A nanobody against a bacterial KTSC domain-containing protein

The starting design is a 123-residue nanobody that sits on a bacterial KTSC domain-containing protein mainly through CDR3 and CDR2.

Starting design: QVQLVESGGGLVQAGGSLRLSCTASGRTFSRYTVAWFRQAPGKERDRVSAISGSGDSTWYHDSVKGRFTISRDNAKNTVYLQMNSLKPEDTAVYYCAARDSDSDPFPPGKYYWGQGTQVTVSS

Target: MKMLIAFGLLFSTPLYADEVDSSIYNCTHKDTSLVRQVMITHQYPGCHVTYIKADETGNKTSKVLWRAQKSTNYCDNKGFDFVEETLQKKYGWVCVDDKNK

Backbone model:
């Protein structure tokens, strides 16, 4: 954070990269070589959950499935439930949390 | 829901060329991402090239870049693989495979496979 401090603070601060934290699930499936990703992004004071698909040509598409303006726990819960109940249990994906980001 | 028929395989000398065709029936082919795979005896099936439904994006395995060109003619429901400067190492059964790019975003997408066409490159 280089812009210390002049008060003007409340108008511009939370979107700088050093306040963004993301966790990523990488998901594979026995029936395809293609992969899916679920990214849970904390962007204090809010969050969003992004679902990412790559095709065979390397083109990626993404969609924000959930977001919250004043909670990070909302996206943690929504992202975890989506990975566990929808991708894994319902559709048979195997998802691994990427600790290295 | 879609049936694929490959053609254009055969025997060719090293340095030669072949053009493979993959023709679809059943549904509008422009929704489908198409990939060519090849499988040599005793080896895994490998993706060689791919083309988006519109034809605007392509991909090539490093072993074929500069020698192979994928293209499509959606009016004819056909995808082509032009194979130039062929090498004995290109000898394999070649398969086209199609995946509906508009499929449900959460289930795994399925490939529809053709029967395969043999390509043999003699030295």
């Amino acid at each position: 954070m280089k812009m210390l401090i002049a008060f003007g603070l409340l108008f511009s601060t939370p979107l700088y990269a050093d306040e963004v934290d993301s966790s990523i699930y990488n998901c594979t499936h026995k029936d395809t070589s293609l992969v899916r990703q679920v990214m849970i992004t904390h962007q204090y004071p809010g969050c969003h959950v992004t679902y990412i698909k790559a095709d065979e040509t390397g083109n990626k598409t993404s969609k924000v499935l959930w977001r919250a303006q004043k909670s990070t726990n909302y996206c943690d819960n929504k992202g975890f439930d989506f990975v566990e109940e929808t991708l894994q249990k319902k559709y048979g994906w195997v998802c691994v949390d990427d600790k290295n980001k | 829901q879609v049936q694929l028929v490959e053609s254009g395989g055969g025997l060719v000398q090293a340095g030669g060329s072949l053009r493979l065709s993959c023709t679809a029936s059943g549904r509008t082919f422009s929704r489908y991402t198409v990939a060519w795979f090849r499988q040599a005896p005793g080896k895994e099936r490998d993706r060689v090239s791919a083309i988006s439904g519109s034809g605007d994006s392509t991909w090539y395995h490093d072993s074929v870049k500069g020698r192979f060109t994928i293209s499509r003619d959606n009016a004819k429901n056909t995808v082509y693989l032009q194979m130039n400067s062929l090498k004995p190492e290109d000898t394999a059964v070649y398969y086209c495979a199609a995946r509906d790019s508009d499929s449900d975003p959460f289930p795994p997408g399925k490939y529809y496979w053709g029967q395969g066409t043999q390509v043999t490159v003699s030295s």

Residues are numbered sequentially along each chain, not by an antibody scheme. All structures and effects on binding here come from computation, not experiment.

The binder holds two patches. At one, its Thr33, Arg47, Ala50, Arg99 and Tyr111 surround Glu56 on a target loop, while its Ser57 and Trp59 lie against target Thr57. At the other, CDR3 residues Pro105 to Pro108 cover a largely aromatic surface made by target His29, Tyr51, Phe82, Tyr91 and Trp93.

1. With T33I in place in CDR1, the binder is predicted to outbind the starting design. Threonine rests against target Glu56, and isoleucine keeps that contact while also reaching Asp55. The longer branched side chain probably covers this stretch of the target more fully. This design becomes the current lead.

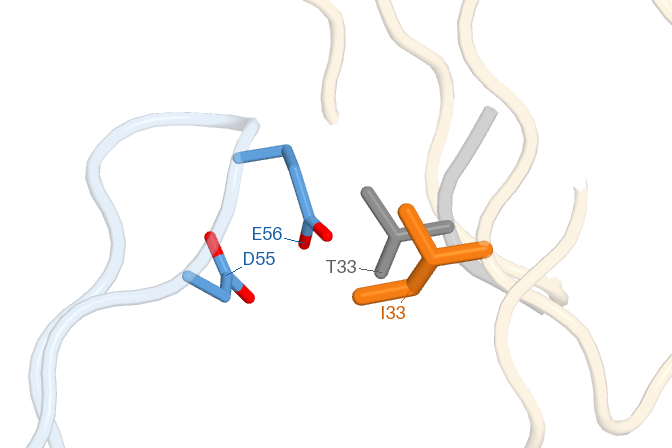
T33I beside target Asp55 and Glu56, with the old side chain in gray, the new one in orange and target residues in blue. In every panel, a dashed line is a polar contact in that particular model; only those that persist from model to model count as bonds in the text.

2. Under P107G, in CDR3, predicted binding is better. Proline lies against target Tyr91, whereas glycine only grazes Arg36, Tyr91 and Trp93. Next door, however, binder Phe106 gains a contact with Thr86 on a target helix, so removing the rigid ring may let the loop seat its phenylalanine better. The replacement is carried forward with T33I.

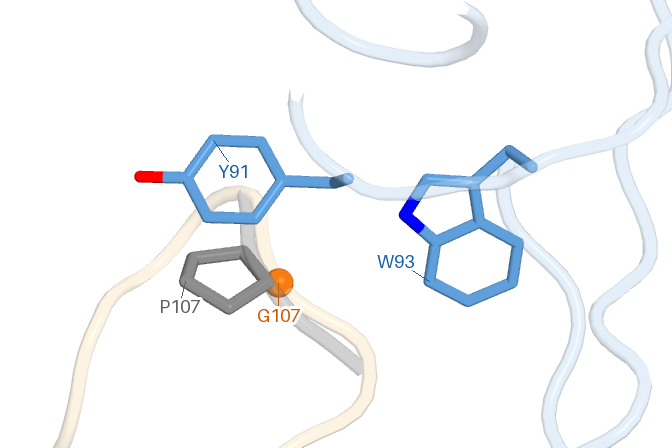
P107G beside target Tyr91 and Trp93.

3. Introduce R99P in CDR3 and what you get is a large decline in predicted binding. Arginine forms a salt bridge with target Glu56, while proline finds no lasting contact. The pose shifts, parting binder Ile33 from target Glu56 and binder Pro108 from target Trp93. Both the lost charge and the constrained backbone could contribute, and Arg99 stays.

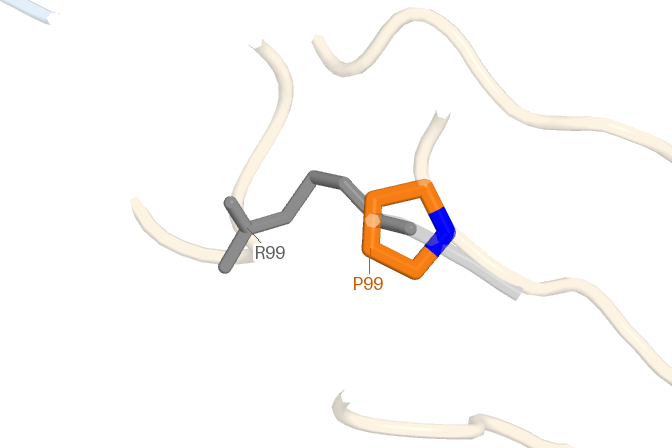
R99P, with the old binder laid onto the new pose and no target residue near enough to draw.

4. With S57T in CDR2, the modelled binder appears to match the current lead. Either side chain lies against target Thr57, but serine's hydrogen bond to target Asn59 disappears, as does the one from binder Arg47 to the backbone of target Glu56. Those bonds apparently add little, or their loss is offset. Serine is retained.

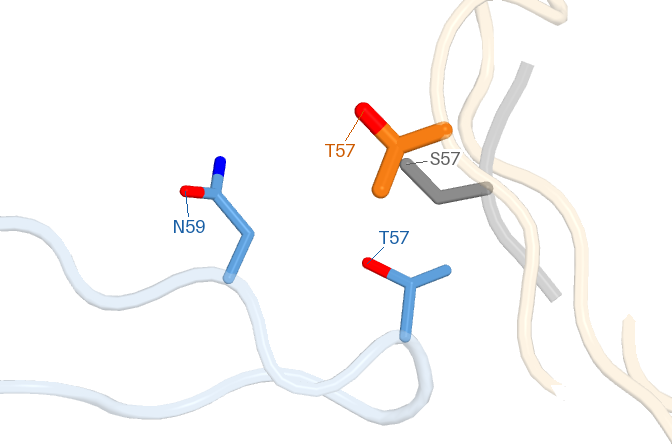
The binder's S57T beside target Thr57 and Asn59.

5. Under Y111D, in CDR3, computed binding is far worse. Tyrosine both leans on target Glu56 and hydrogen-bonds to it, while aspartate merely brushes target Asp31. Binder Arg99 gains packing against Glu56, but binder Arg47 loses its bond to that residue's backbone. A short acid is presumably a poor substitute for a ring that carries a hydrogen-bond donor out to the glutamate. The replacement is dropped.

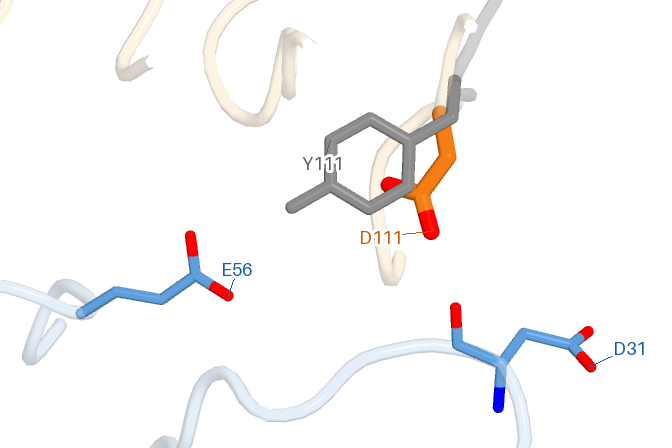
Y111D with target Asp31 and Glu56.

6. Put P108D into CDR3 and predicted binding falls steeply. Proline nestles against target His29, Tyr91 and Trp93, whereas aspartate keeps only a glancing contact with Tyr91. The effect spreads along the binder loop: Pro105 loses its backbone hydrogen bond to target Tyr51, and Phe106 comes away from Tyr51 and Tyr91. A carboxylate is probably costly to bury among these rings. The current lead stands.

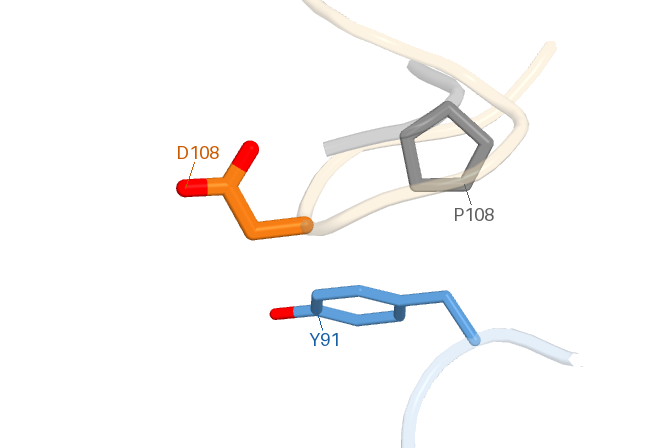
P108D near target Tyr91, with the old binder laid onto the new pose.

7. With P108S at the same position, the binder is expected to fall far short of the current lead. Serine still meets target His29 and Trp93 and gives up only Tyr91, a change that hardly explains so large a drop. Taken with the aspartate result, it suggests that proline's nonpolar ring or its hold on the backbone matters here. Pro108 stays.

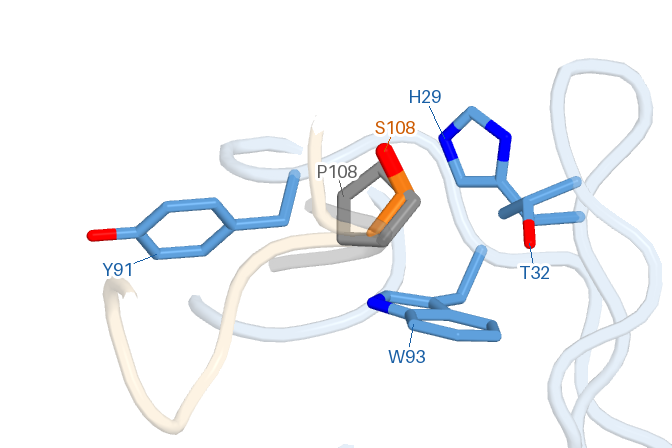
P108S among target His29, Thr32, Tyr91 and Trp93.

8. Under I51V in CDR2 together with G107N in CDR3, modelled binding is much worse. Binder position 51 only skims target Thr57, before and after. Asn107 settles against target Tyr91, which glycine scarcely reached, and binder Pro105 picks up target Lys53, but binder Phe106 loses target Thr86. That reverses the contact gained in step 2 and casts suspicion on Asn107, although this step cannot separate the replacements. Neither is kept.

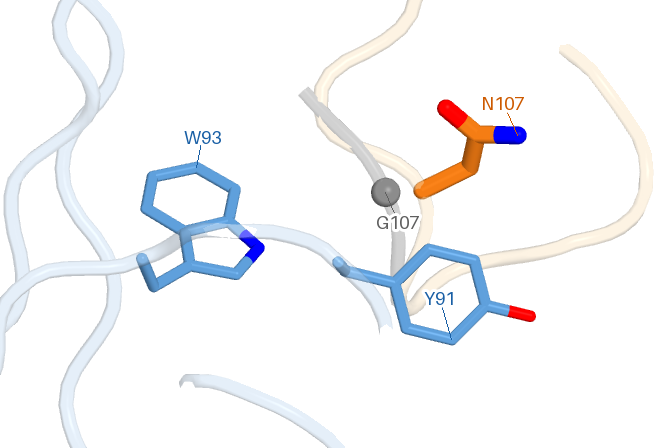
G107N beside target Tyr91 and Trp93.

9. Introduce A50N in CDR2 and the result is a sharp decline in predicted binding. Alanine's methyl group sits directly against target Glu56. The variant cannot be placed reliably on the target, so there are no new contacts to interpret. One possibility is that the space beside the glutamate is too tight for an amide. Ala50 remains.

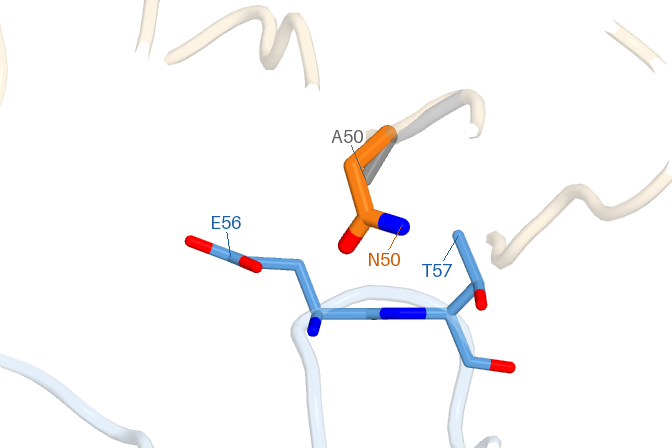
A50N near target Glu56 and Thr57, with the variant laid onto the earlier design's pose.

10. With F106I in CDR3, the binder is predicted to underperform the current lead by a wide margin. Phenylalanine spans target Tyr51, Phe82, Thr86 and Tyr91. Isoleucine keeps Phe82, Tyr91 and the backbone hydrogen bond to target Trp93, but misses Tyr51 and Thr86. A new backbone bond from binder Gly107 to target Arg36 does not make up the difference. The pocket seems to need the reach of a flat ring, and Phe106 is retained.

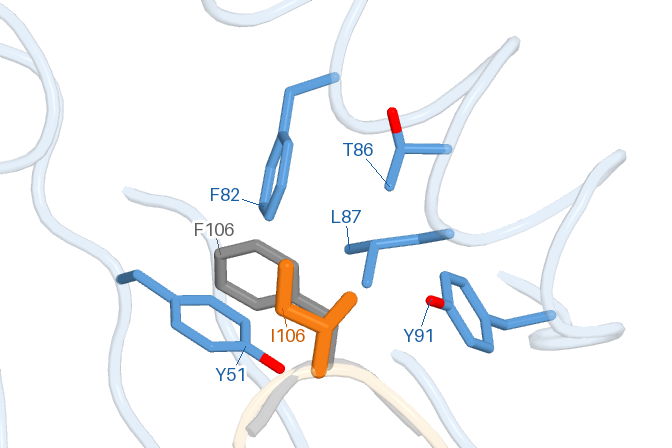
F106I among target Tyr51, Phe82, Thr86, Leu87 and Tyr91.

11. Under D104S and Y111H, both in CDR3, computed binding is worse. Asp104 rests on target Tyr91 and hydrogen-bonds to it, while serine only brushes Tyr91 and Arg36. His111 bonds to target Thr32, abandoning tyrosine's hydrogen bond and packing with Glu56, perhaps because it is shorter. Each patch loses something, so the cost cannot be assigned to one replacement. Both are discarded.

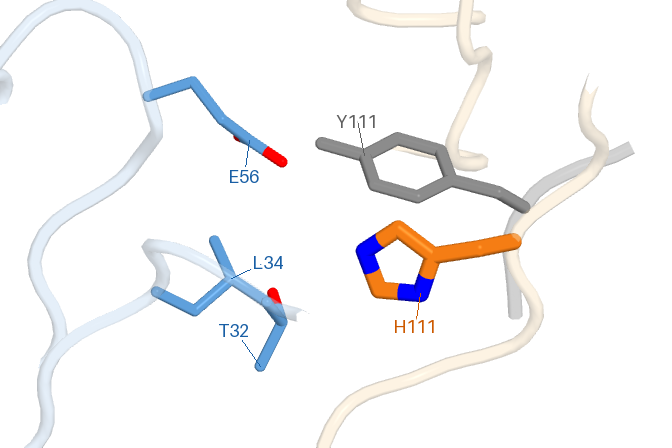
Y111H with target Thr32, Leu34 and Glu56.

12. Bring R99Y into CDR3 and you get a large drop in predicted binding. Tyrosine lies against target Leu34 and Glu56 and hydrogen-bonds to Arg36, but arginine's salt bridge to Glu56 is gone. Since proline and tyrosine both fare badly here despite very different contacts, the positive charge is probably what counts. Arg99 again stays.

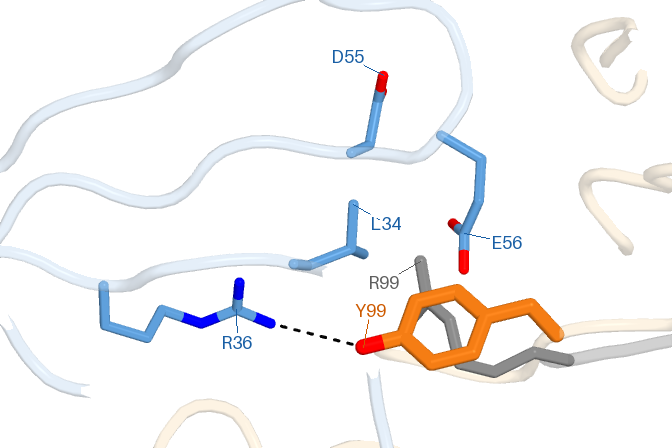
R99Y among target Leu34, Arg36, Asp55 and Glu56.

13. With G107D in CDR3, the modelled binder appears far weaker than the current lead. Aspartate presses on target Tyr91, where glycine made only light contact, and binder Phe106 again loses target Thr86. Proline, asparagine and aspartate all show this trade, which suggests that a side chain at 107 keeps the phenylalanine from seating fully. Glycine is kept.

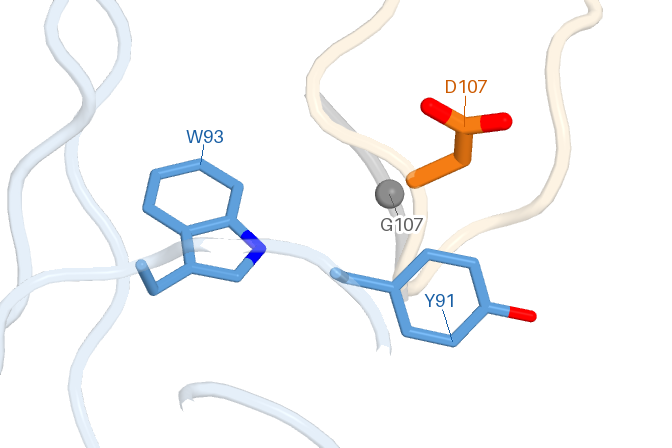
G107D beside target Tyr91 and Trp93.

14. Under T58N in CDR2 and G109P in CDR3, predicted binding is better. Binder position 58 is only marginally in touch with target Thr57 as either residue. Gly109 has no consistent partner, but proline lays its ring against Thr32 and Leu34 on a target loop and may also stiffen CDR3. The contacts point toward the proline, though neither replacement is tested alone. Both join the current lead.

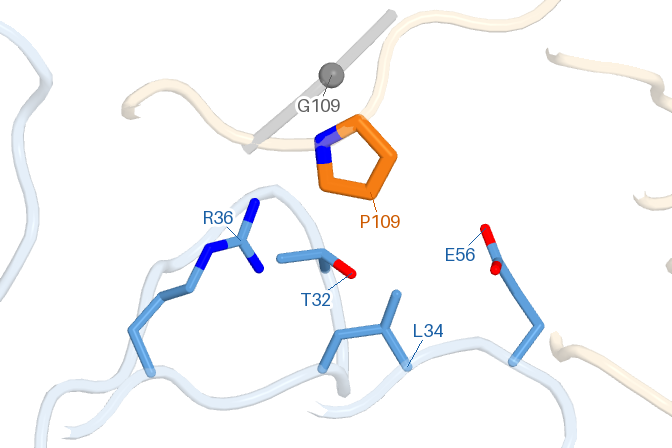
G109P with target Thr32, Leu34, Arg36 and Glu56.

15. Introduce S57T in CDR2 of this updated design and there is no real shift in computed binding. As in step 4, threonine keeps the contact with target Thr57 and forfeits the hydrogen bond to target Asn59, which again looks dispensable. The current lead keeps serine.

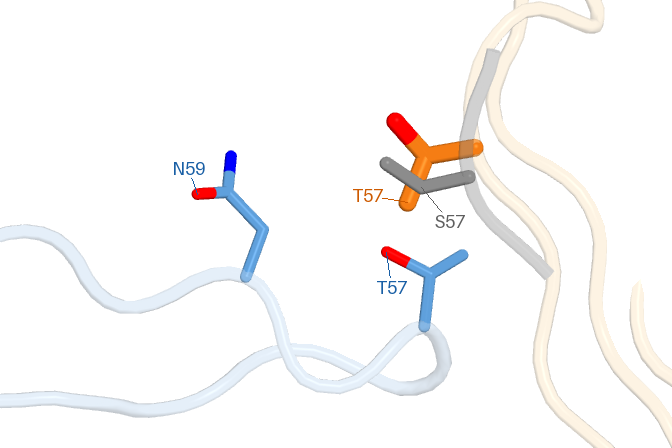
The binder's S57T next to target Thr57 and Asn59.

16. With D104Q in CDR3, the binder is predicted to roughly match the current lead. Aspartate's hydrogen bond and packing with target Tyr91 dwindle to a faint touch from glutamine. Those contacts seem to be worth little, perhaps because water serves these polar groups about as well. This hints that Y111H was the costlier part of step 11, although serine and glutamine need not behave alike. Asp104 is retained.

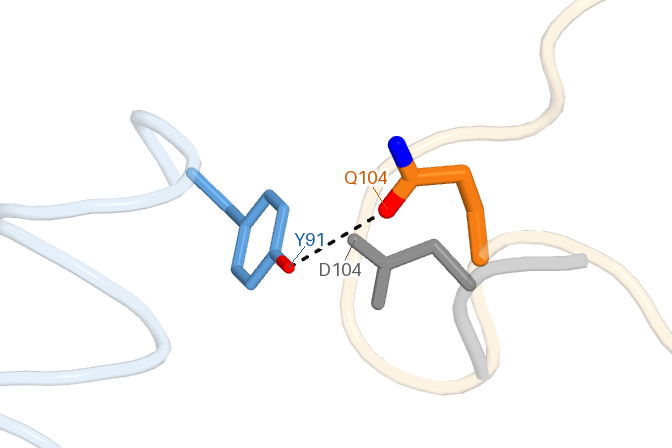
D104Q beside target Tyr91.

17. Under I33R in CDR1 plus S57Y in CDR2, modelled binding is far worse. Arg33 stays against target Asp55 and adds a salt bridge to it, but loses isoleucine's contact with Glu56. Binder Tyr57 still rests on target Thr57, without serine's bond to Asn59. Either bulky side chain might disturb the fit around this loop, and the new salt bridge does not rescue the pair. Neither is adopted.

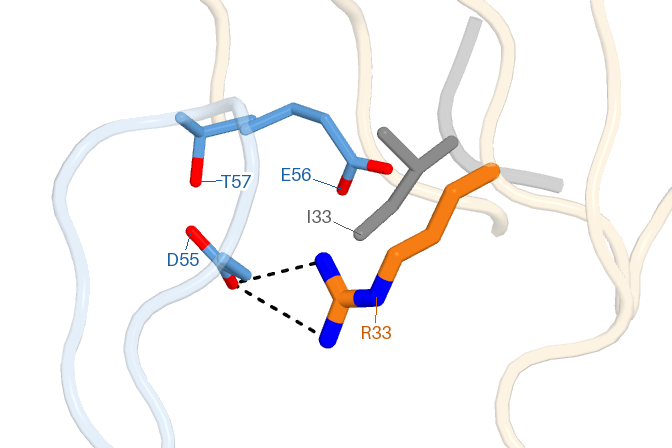
I33R with target Asp55, Glu56 and Thr57.

The best design overall is the one from step 14, carrying T33I, T58N, P107G and G109P. It is predicted to bind far better than the start, and its interface is modelled with confidence.

Final design: QVQLVESGGGLVQAGGSLRLSCTASGRTFSRYIVAWFRQAPGKERDRVSAISGSGDSNWYHDSVKGRFTISRDNAKNTVYLQMNSLKPEDTAVYYCAARDSDSDPFGPPKYYWGQGTQVTVSS

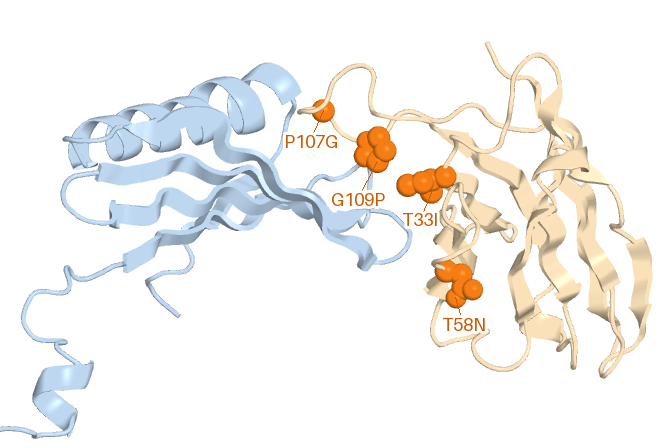
The whole final complex, with the target in pale blue, the binder in pale orange and the side chains that differ from the start as orange spheres.

The predictions favor a binder that closely encloses target Glu56. That means a positive arginine at binder position 99, a hydrogen-bonding tyrosine at 111, a small alanine at 50 and a nonpolar isoleucine at 33. Binder Arg47 and Trp59 also contact this loop, but are never varied. On the aromatic patch, the predictions favor phenylalanine at 106, glycine at 107 to let it settle, and proline at 108 against target His29 and Trp93. Proline at 109, favored in company with Asn58, extends the interface to target Thr32 and Leu34.

There is some freedom at binder positions 57 and 104, which accept threonine and glutamine respectively. The changes to avoid are removing the charge at 99, giving up the rings of Phe106 or Tyr111, and putting polar or acidic side chains at 50, 107 or 108. In these models, a new hydrogen bond or salt bridge elsewhere does not repay the loss of side-chain contacts with target Glu56 or a less fully seated binder Phe106.